Interviewer: The target is the thioredoxin-like fold domain-containing protein from Pedobacter ginsenosidimutans.

Target sequence: MLSGCADHNQYMDELTYKQLTKIGHSDDILLVYYFDGDCSMCLAKVKAIEKYTSAAKSGLSPVFIAKTMNPQVMHFNLAQLNVKSAVYQERHNEFEKAIVFNKITKINPKRVVTEFNEAEIAQ

Starting minibinder: QPFDFNSLAALLRVLRSLKQQAKNFKKLRKKLGKDFDKSPELRAKERDSKASYRVVRAKVRAAQ

Co-folded model of the target and the binder:
């Protein structure tokens, strides 16, 4: 009877999602952080997300995408924070329309974008 | 990972990048005038750049 009801899910397009799984080397639930690589507080948050996902018992993989004008400085600063995770340098603004900047985006394998409580990223 | 910061050569590359970044902030201050100081983001980035410069310069001096 109500076969015309659309779901309320926010979906990420298939191409972007596949790019994210390739960057993160995972098809788990992704915690994607698209961030300002020239901002020290953002780099500290990369470390906090790395710790959080490393401690999770199941199914969360981080994906780090940086917008930076100075990648050598960014990578030096990440190394000083002992960040072990790969950080992908955005080169052509390819994620600007697909991923919210400076926010953690949670995406499941069905490409559904769900809310993530950033308070869970405790230091 | 291609980023090994234990060598003097790698540290000197980072130091050169930080010197250029400092020059870019000086140019931006000249362009924006008072609007530079009204941006907490730009002030924070300049402060962070100076802090990184101090760390890298100290590491370069220690490796020489």
């Amino acid at each position: 009877m109500l076969s015309g009801c659309a779901d309320h899910n926010q979906y990420m397009d298939e191409l972007t999602y596949k790019q994210l799984t390739k960057i993160g080397h995972s098809d788990d639930i992704l915690l994607v952080y698209y961030f300002d690589g020239d901002c020290s507080m953002c780099l500290a948050k990369v470390k906090a997300i790395e710790k959080y996902t490393s401690a999770a018992k199941s199914g969360l993989s981080p994906v780090f995408i940086a917008k930076t004008m100075n990648p050598q400085v960014m990578h030096f600063n990440l190394a000083q924070l002992n960040v072990k995770s790969a950080v992908y340098q955005e080169r052509h603004n390819e994620f600007e329309k697909a991923i919210v900047f400076n926010k953690i985006t949670k995406i499941n394998p069905k490409r559904v974008v769900t809310e993530f409580n950033e308070a869970e990223i405790a230091q | 990972q291609p980023f090994d910061f234990n060598s003097l050569a790698a540290l000197l590359r980072v130091l050169r990048s930080l010197k250029q970044q400092a020059k870019n902030f000086k140019k931006l201050r000249k362009k924006l005038g008072k609007d530079f100081d009204k941006s907490p983001e730009l002030r924070a980035k300049e402060r962070d750049s100076k802090a990184s410069y101090r760390v890298v310069r100290a590491k370069v001096r220690a490796a020489q």

All structures and binding effects discussed here are computed predictions, not measurements.

The first round changes the binder's phenylalanine 3 to tyrosine and arginine 13 to glycine. Phe3, in a loop, rests against target His75, while Arg13, in helix 1, grazes target Gln72. Does the pair raise, lower or preserve binding?

Designer: It raises predicted binding, and this design becomes the baseline. Tyr3 reaches target Gln72 as well as His75. Binder Val14 also settles against Gln72, and binder Ser17 hydrogen-bonds to it. Removing the long arginine may let helix 1 approach, but neither replacement can take sole credit.

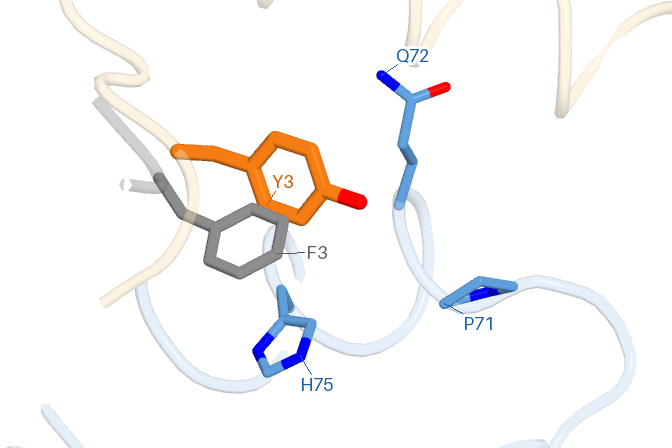
Phenylalanine 3 to tyrosine, with the old side chain gray, the new one orange, and target Pro71, Gln72 and His75 blue. Throughout, dashed lines are the polar contacts of just the one model drawn; the text counts only contacts that most of the models share.

Interviewer: Next come serine 17 to glycine and lysine 45 to isoleucine. Ser17 makes that hydrogen bond; Lys45, in helix 3, forms a salt bridge with target Asp36 and touches Asp38. What happens to affinity?

Designer: Predicted affinity falls sharply, with no reliable bound arrangement. Neither new residue can make the old polar interaction, and either loss could be responsible.

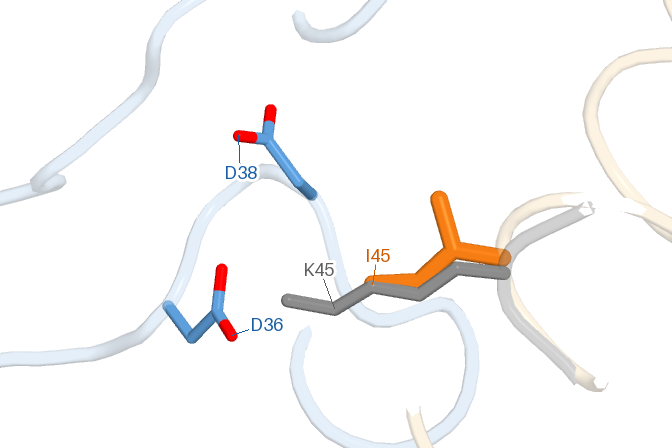
Lysine 45 to isoleucine, overlaid on the earlier design's pose, beside target Asp36 and Asp38.

Interviewer: Take valine 14 to isoleucine with valine 55 to histidine. Val14 touches target Gln72 and Phe76, and Val55, in helix 3, also meets Phe76. Does that affect binding at all?

Designer: Yes, modelled binding weakens greatly, and the binder's placement becomes uncertain. Larger side chains may crowd Phe76, though their effects can't be separated.

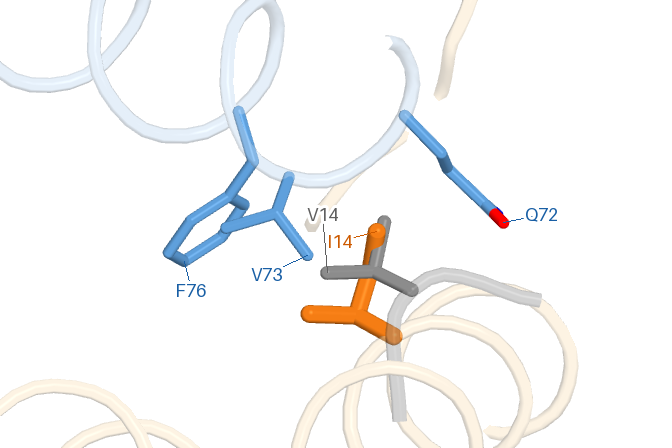
Valine 14 to isoleucine, near target Gln72, Val73 and Phe76.

Interviewer: Binder Leu11, in helix 1, only brushes target Phe76. Should leucine 11 to phenylalanine count as an upgrade or a downgrade?

Designer: A large predicted downgrade, without a dependable complex. The ring may not fit, either beside Phe76 or among the binder's own helices.

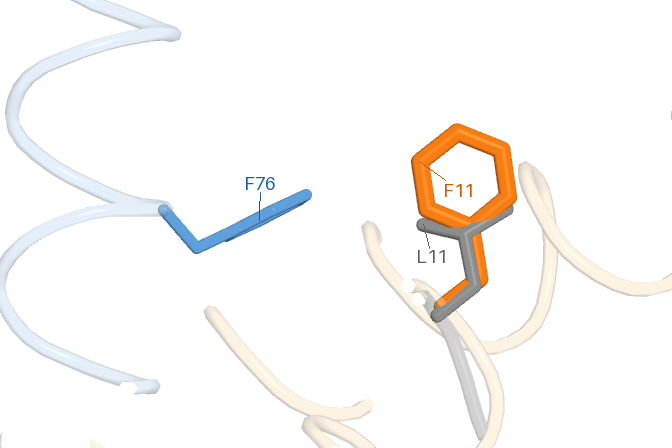
Leucine 11 to phenylalanine, beside target Phe76.

Interviewer: Binder Asp48, in helix 3, hydrogen-bonds to target Ser40. Does aspartate 48 to isoleucine raise, lower or preserve binding?

Designer: It lowers predicted binding steeply, and no convincing pose emerges. Perhaps isoleucine, branched close to the backbone, has the wrong shape to make up for the lost hydrogen bond.

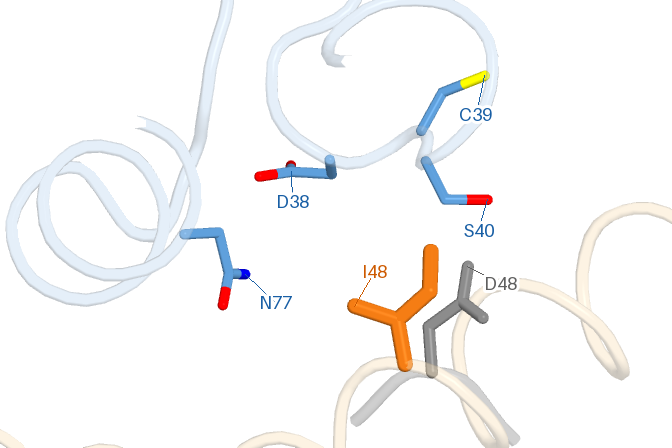
Aspartate 48 to isoleucine, with target Asp38, Cys39, Ser40 and Asn77.

Interviewer: The binder's loop residue Pro2 lies against target His75, and its Val55 against target Phe76. What do proline 2 to threonine and valine 55 to alanine do to affinity?

Designer: They leave computed affinity about the same, so the baseline stays. Thr2 makes no lasting contact, while Ala55 still reaches Phe76. Apparently neither the proline's contact nor the valine's full bulk is essential.

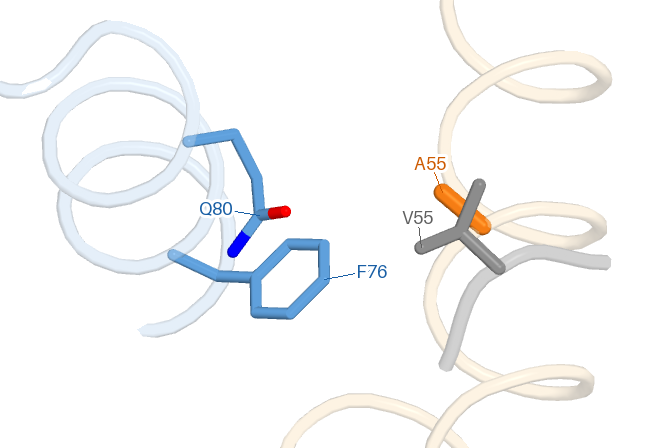
Valine 55 to alanine, near target Phe76 and Gln80.

Interviewer: Now phenylalanine 5 to methionine, with valine 55 to histidine. Phe5, in the loop, covers target His75, Phe76 and Ala79; Val55 shares Phe76. Does binding change?

Designer: Yes, it is predicted to be far weaker, with no trustworthy placement. Both designs containing His55 fare badly, so a polar ring may be unwelcome there, but it is never tested alone.

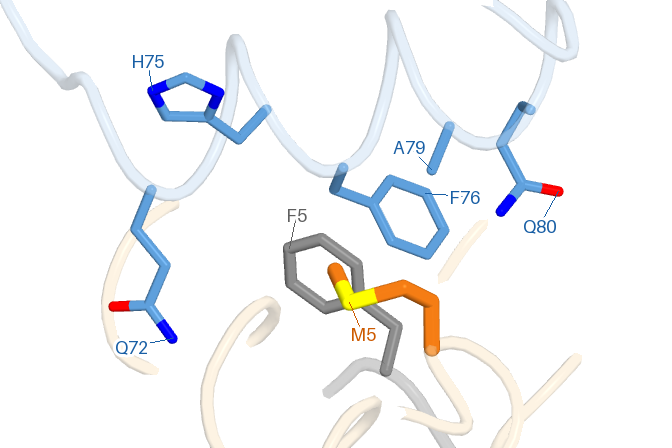
Phenylalanine 5 to methionine, with target His75, Phe76 and Ala79.

Interviewer: Back to binder Asp48 and its hydrogen bond to target Ser40. Is aspartate 48 to phenylalanine a step up or down from the baseline?

Designer: A predicted step up, and the new baseline. Phe48 lies across target Asp38, Cys39, Ser40, Leu43 and Asn77. Its broad, flat ring probably buries enough surface to repay the lost bond. Given isoleucine's result, shape seems to matter beyond hydrophobicity.

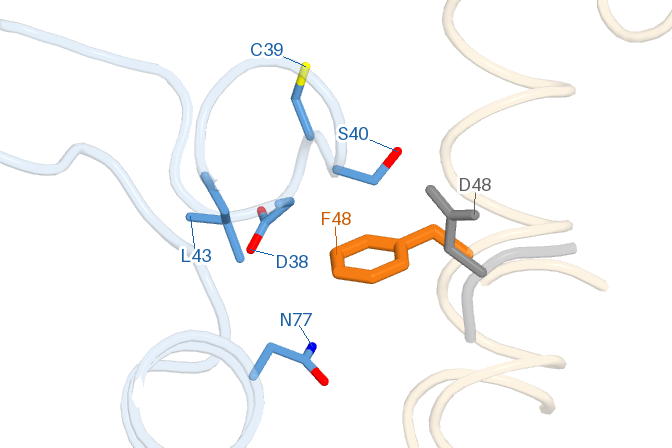
Aspartate 48 to phenylalanine, among target Asp38, Cys39, Ser40, Leu43 and Asn77.

Interviewer: Gln1, at the binder's tip, skims target His75. Does glutamine 1 to tyrosine raise, lower or preserve binding?

Designer: It roughly preserves predicted binding and isn't kept. Tyr1 does lean on His75, but a contact from a presumably mobile chain end may be worth little.

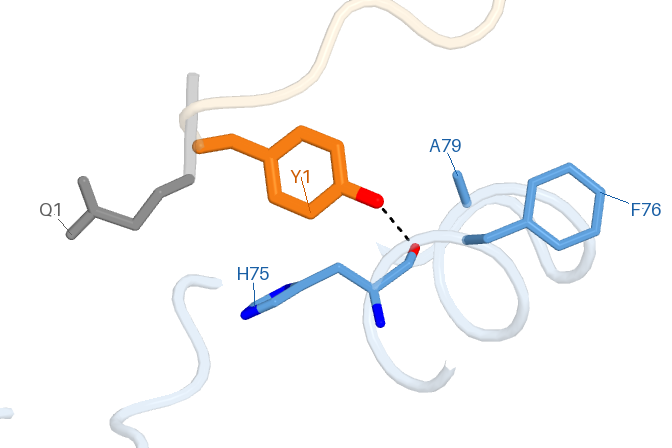
Glutamine 1 to tyrosine, near target His75, Phe76 and Ala79.

Interviewer: In binder helix 3, Glu41 sits near the similarly charged target Asp36, and Ser52 hydrogen-bonds to target Asn77. What do glutamate 41 to tryptophan and serine 52 to lysine do to affinity?

Designer: They reduce modelled affinity drastically, leaving no credible complex. Any relief of charge repulsion may be outweighed by tryptophan's bulk, or by a long lysine where a small serine fits.

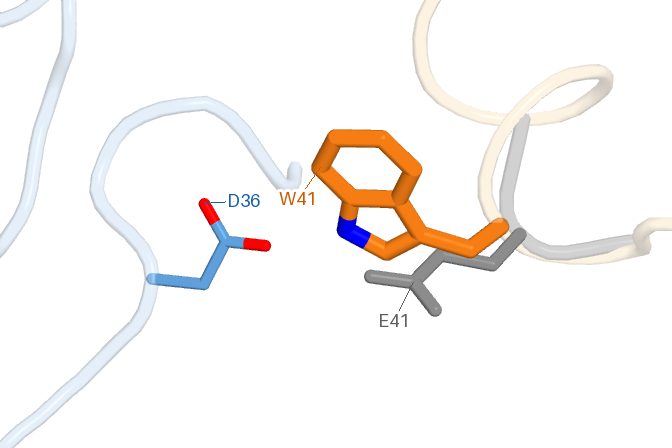
Glutamate 41 to tryptophan, overlaid on the earlier design's pose, beside target Asp36.

Interviewer: Binder Phe5 spans target His75, Phe76 and Ala79. Does phenylalanine 5 to valine do anything by itself?

Designer: Yes, it weakens predicted binding. Val5 hardly reaches Phe76 and Ala79, and binder Tyr3 loses its hold on target Gln72 and His75. That suggests the Phe5 ring anchors the surrounding loop.

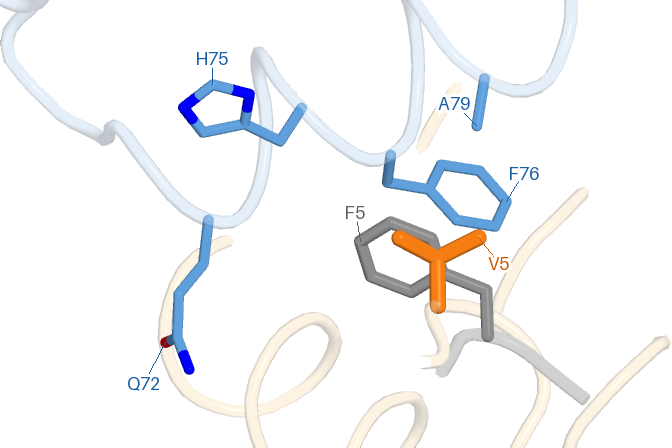
Phenylalanine 5 to valine, with target Gln72, His75, Phe76 and Ala79.

Interviewer: Binder Leu18, in helix 1, presses against target Val73. Is leucine 18 to alanine an upgrade or a downgrade?

Designer: Essentially a lateral move in the predictions, so leucine stays. Ala18 only just reaches Val73, implying that this contact contributes little.

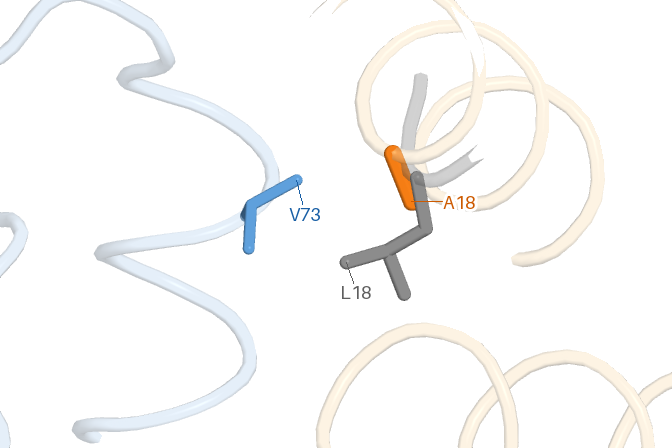
Leucine 18 to alanine, beside target Val73.

Interviewer: Consider phenylalanine 5 to serine with lysine 45 to valine. The ring meets target His75, Phe76 and Ala79; the lysine pairs with target Asp36 and touches Asp38. Is binding raised, lowered or preserved?

Designer: Predicted binding is greatly lowered, and the pose is unresolved. Losing the ring probably hurts, as with Val5, and losing the salt bridge may add to it.

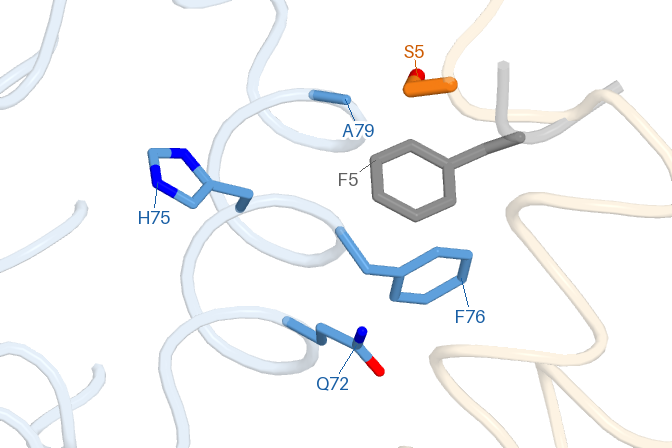
Phenylalanine 5 to serine, with target Gln72, His75, Phe76 and Ala79.

Interviewer: Binder Gly13 grazes target Gln72, while its neighbour Val14 contacts target Gln72 and Phe76. What do glycine 13 to arginine and valine 14 to isoleucine do to affinity?

Designer: They reduce expected affinity. Arg13 still only grazes Gln72, and Ile14 keeps Phe76 but loses Gln72. Added bulk at either position may disturb how helix 1 sits.

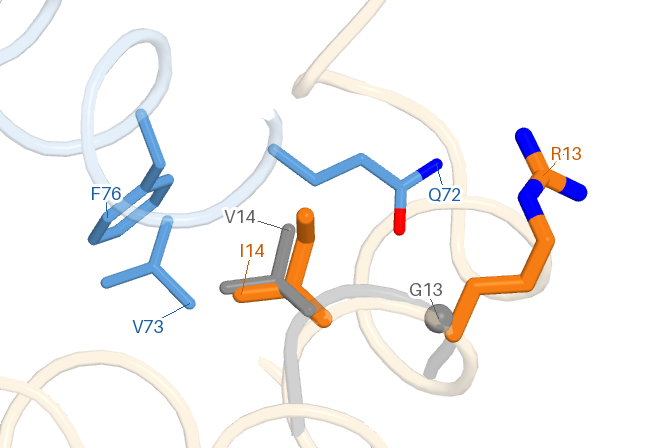
Valine 14 to isoleucine and glycine 13 to arginine, near target Gln72, Val73 and Phe76.

Interviewer: Binder Ser17 and Ser52 hydrogen-bond to target Gln72 and Asn77, respectively. Do serine 17 to glycine and serine 52 to threonine affect binding?

Designer: Yes, they strengthen predicted binding, and both join the baseline. Thr52 keeps the hydrogen bond and nestles against target Phe76 and Asn77, while Gly17 lightly touches target Asn70 and Val73. Binder Ala10 gains a backbone hydrogen bond to Gln72, and binder Gln21 meets Val73.

Threonine's methyl may fill a gap while glycine lets helix 1 settle, but their shares are unknown. Gly17 being acceptable here casts suspicion on Ile45 in the second round, although the background differs.

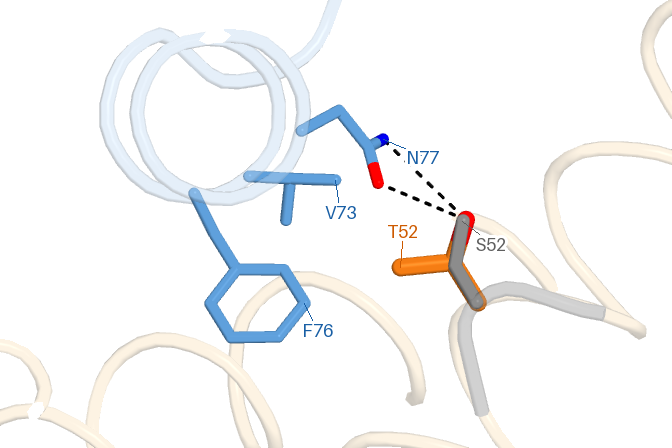
Serine 52 to threonine, with target Val73, Phe76 and Asn77.

Interviewer: Now phenylalanine 5 to isoleucine and valine 56 to tyrosine. Phe5 contacts target His75, Phe76 and Ala79, and Val56, in helix 3, also borders Phe76. Upgrade or downgrade?

Designer: A severe predicted downgrade, with no reliable docked structure. The missing loop ring, crowding by tyrosine, or both could explain it.

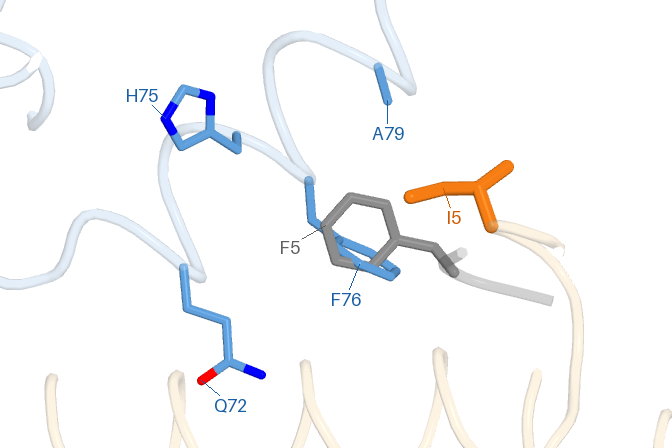
Phenylalanine 5 to isoleucine, with target Gln72, His75, Phe76 and Ala79.

Interviewer: Which design is best overall?

Designer: The one carrying Tyr3, Gly13, Gly17, Phe48 and Thr52. It is predicted to be far better than the start, with a confidently modelled interface.

Final sequence: QPYDFNSLAALLGVLRGLKQQAKNFKKLRKKLGKDFDKSPELRAKERFSKATYRVVRAKVRAAQ

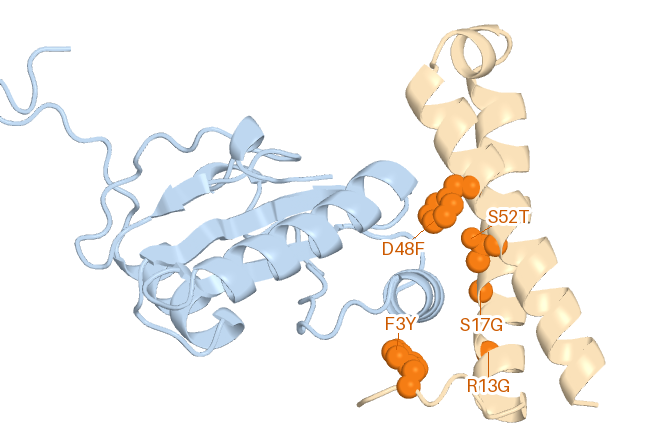
The whole final complex, with the target pale blue, the binder pale orange, and side chains that differ from the start as orange spheres.

Interviewer: What does this target want from a binder?

Designer: The predictions favor enclosing target Phe76 with binder Phe5, Leu11, Val14, Thr52, Val55, Val56 and Lys59. The clearest evidence is for aromatic rings at binder positions 5, over the target helix, and 48, across the patch around target Ser40.

From paired replacements, they also favor Tyr3 beside target Gln72 and His75, glycines at binder positions 13 and 17, a small hydrogen-bonding residue at 52, and Lys45 opposite target Asp36. Binder positions 1, 2 and 18 appear tolerant, and 55 accepts alanine.

They disfavor replacing Phe5, or putting isoleucine at 48 or phenylalanine at 11. Larger residues at 13, 14, 41, 55 and 56, and lysine at 52, also look risky, though each appears only alongside another replacement.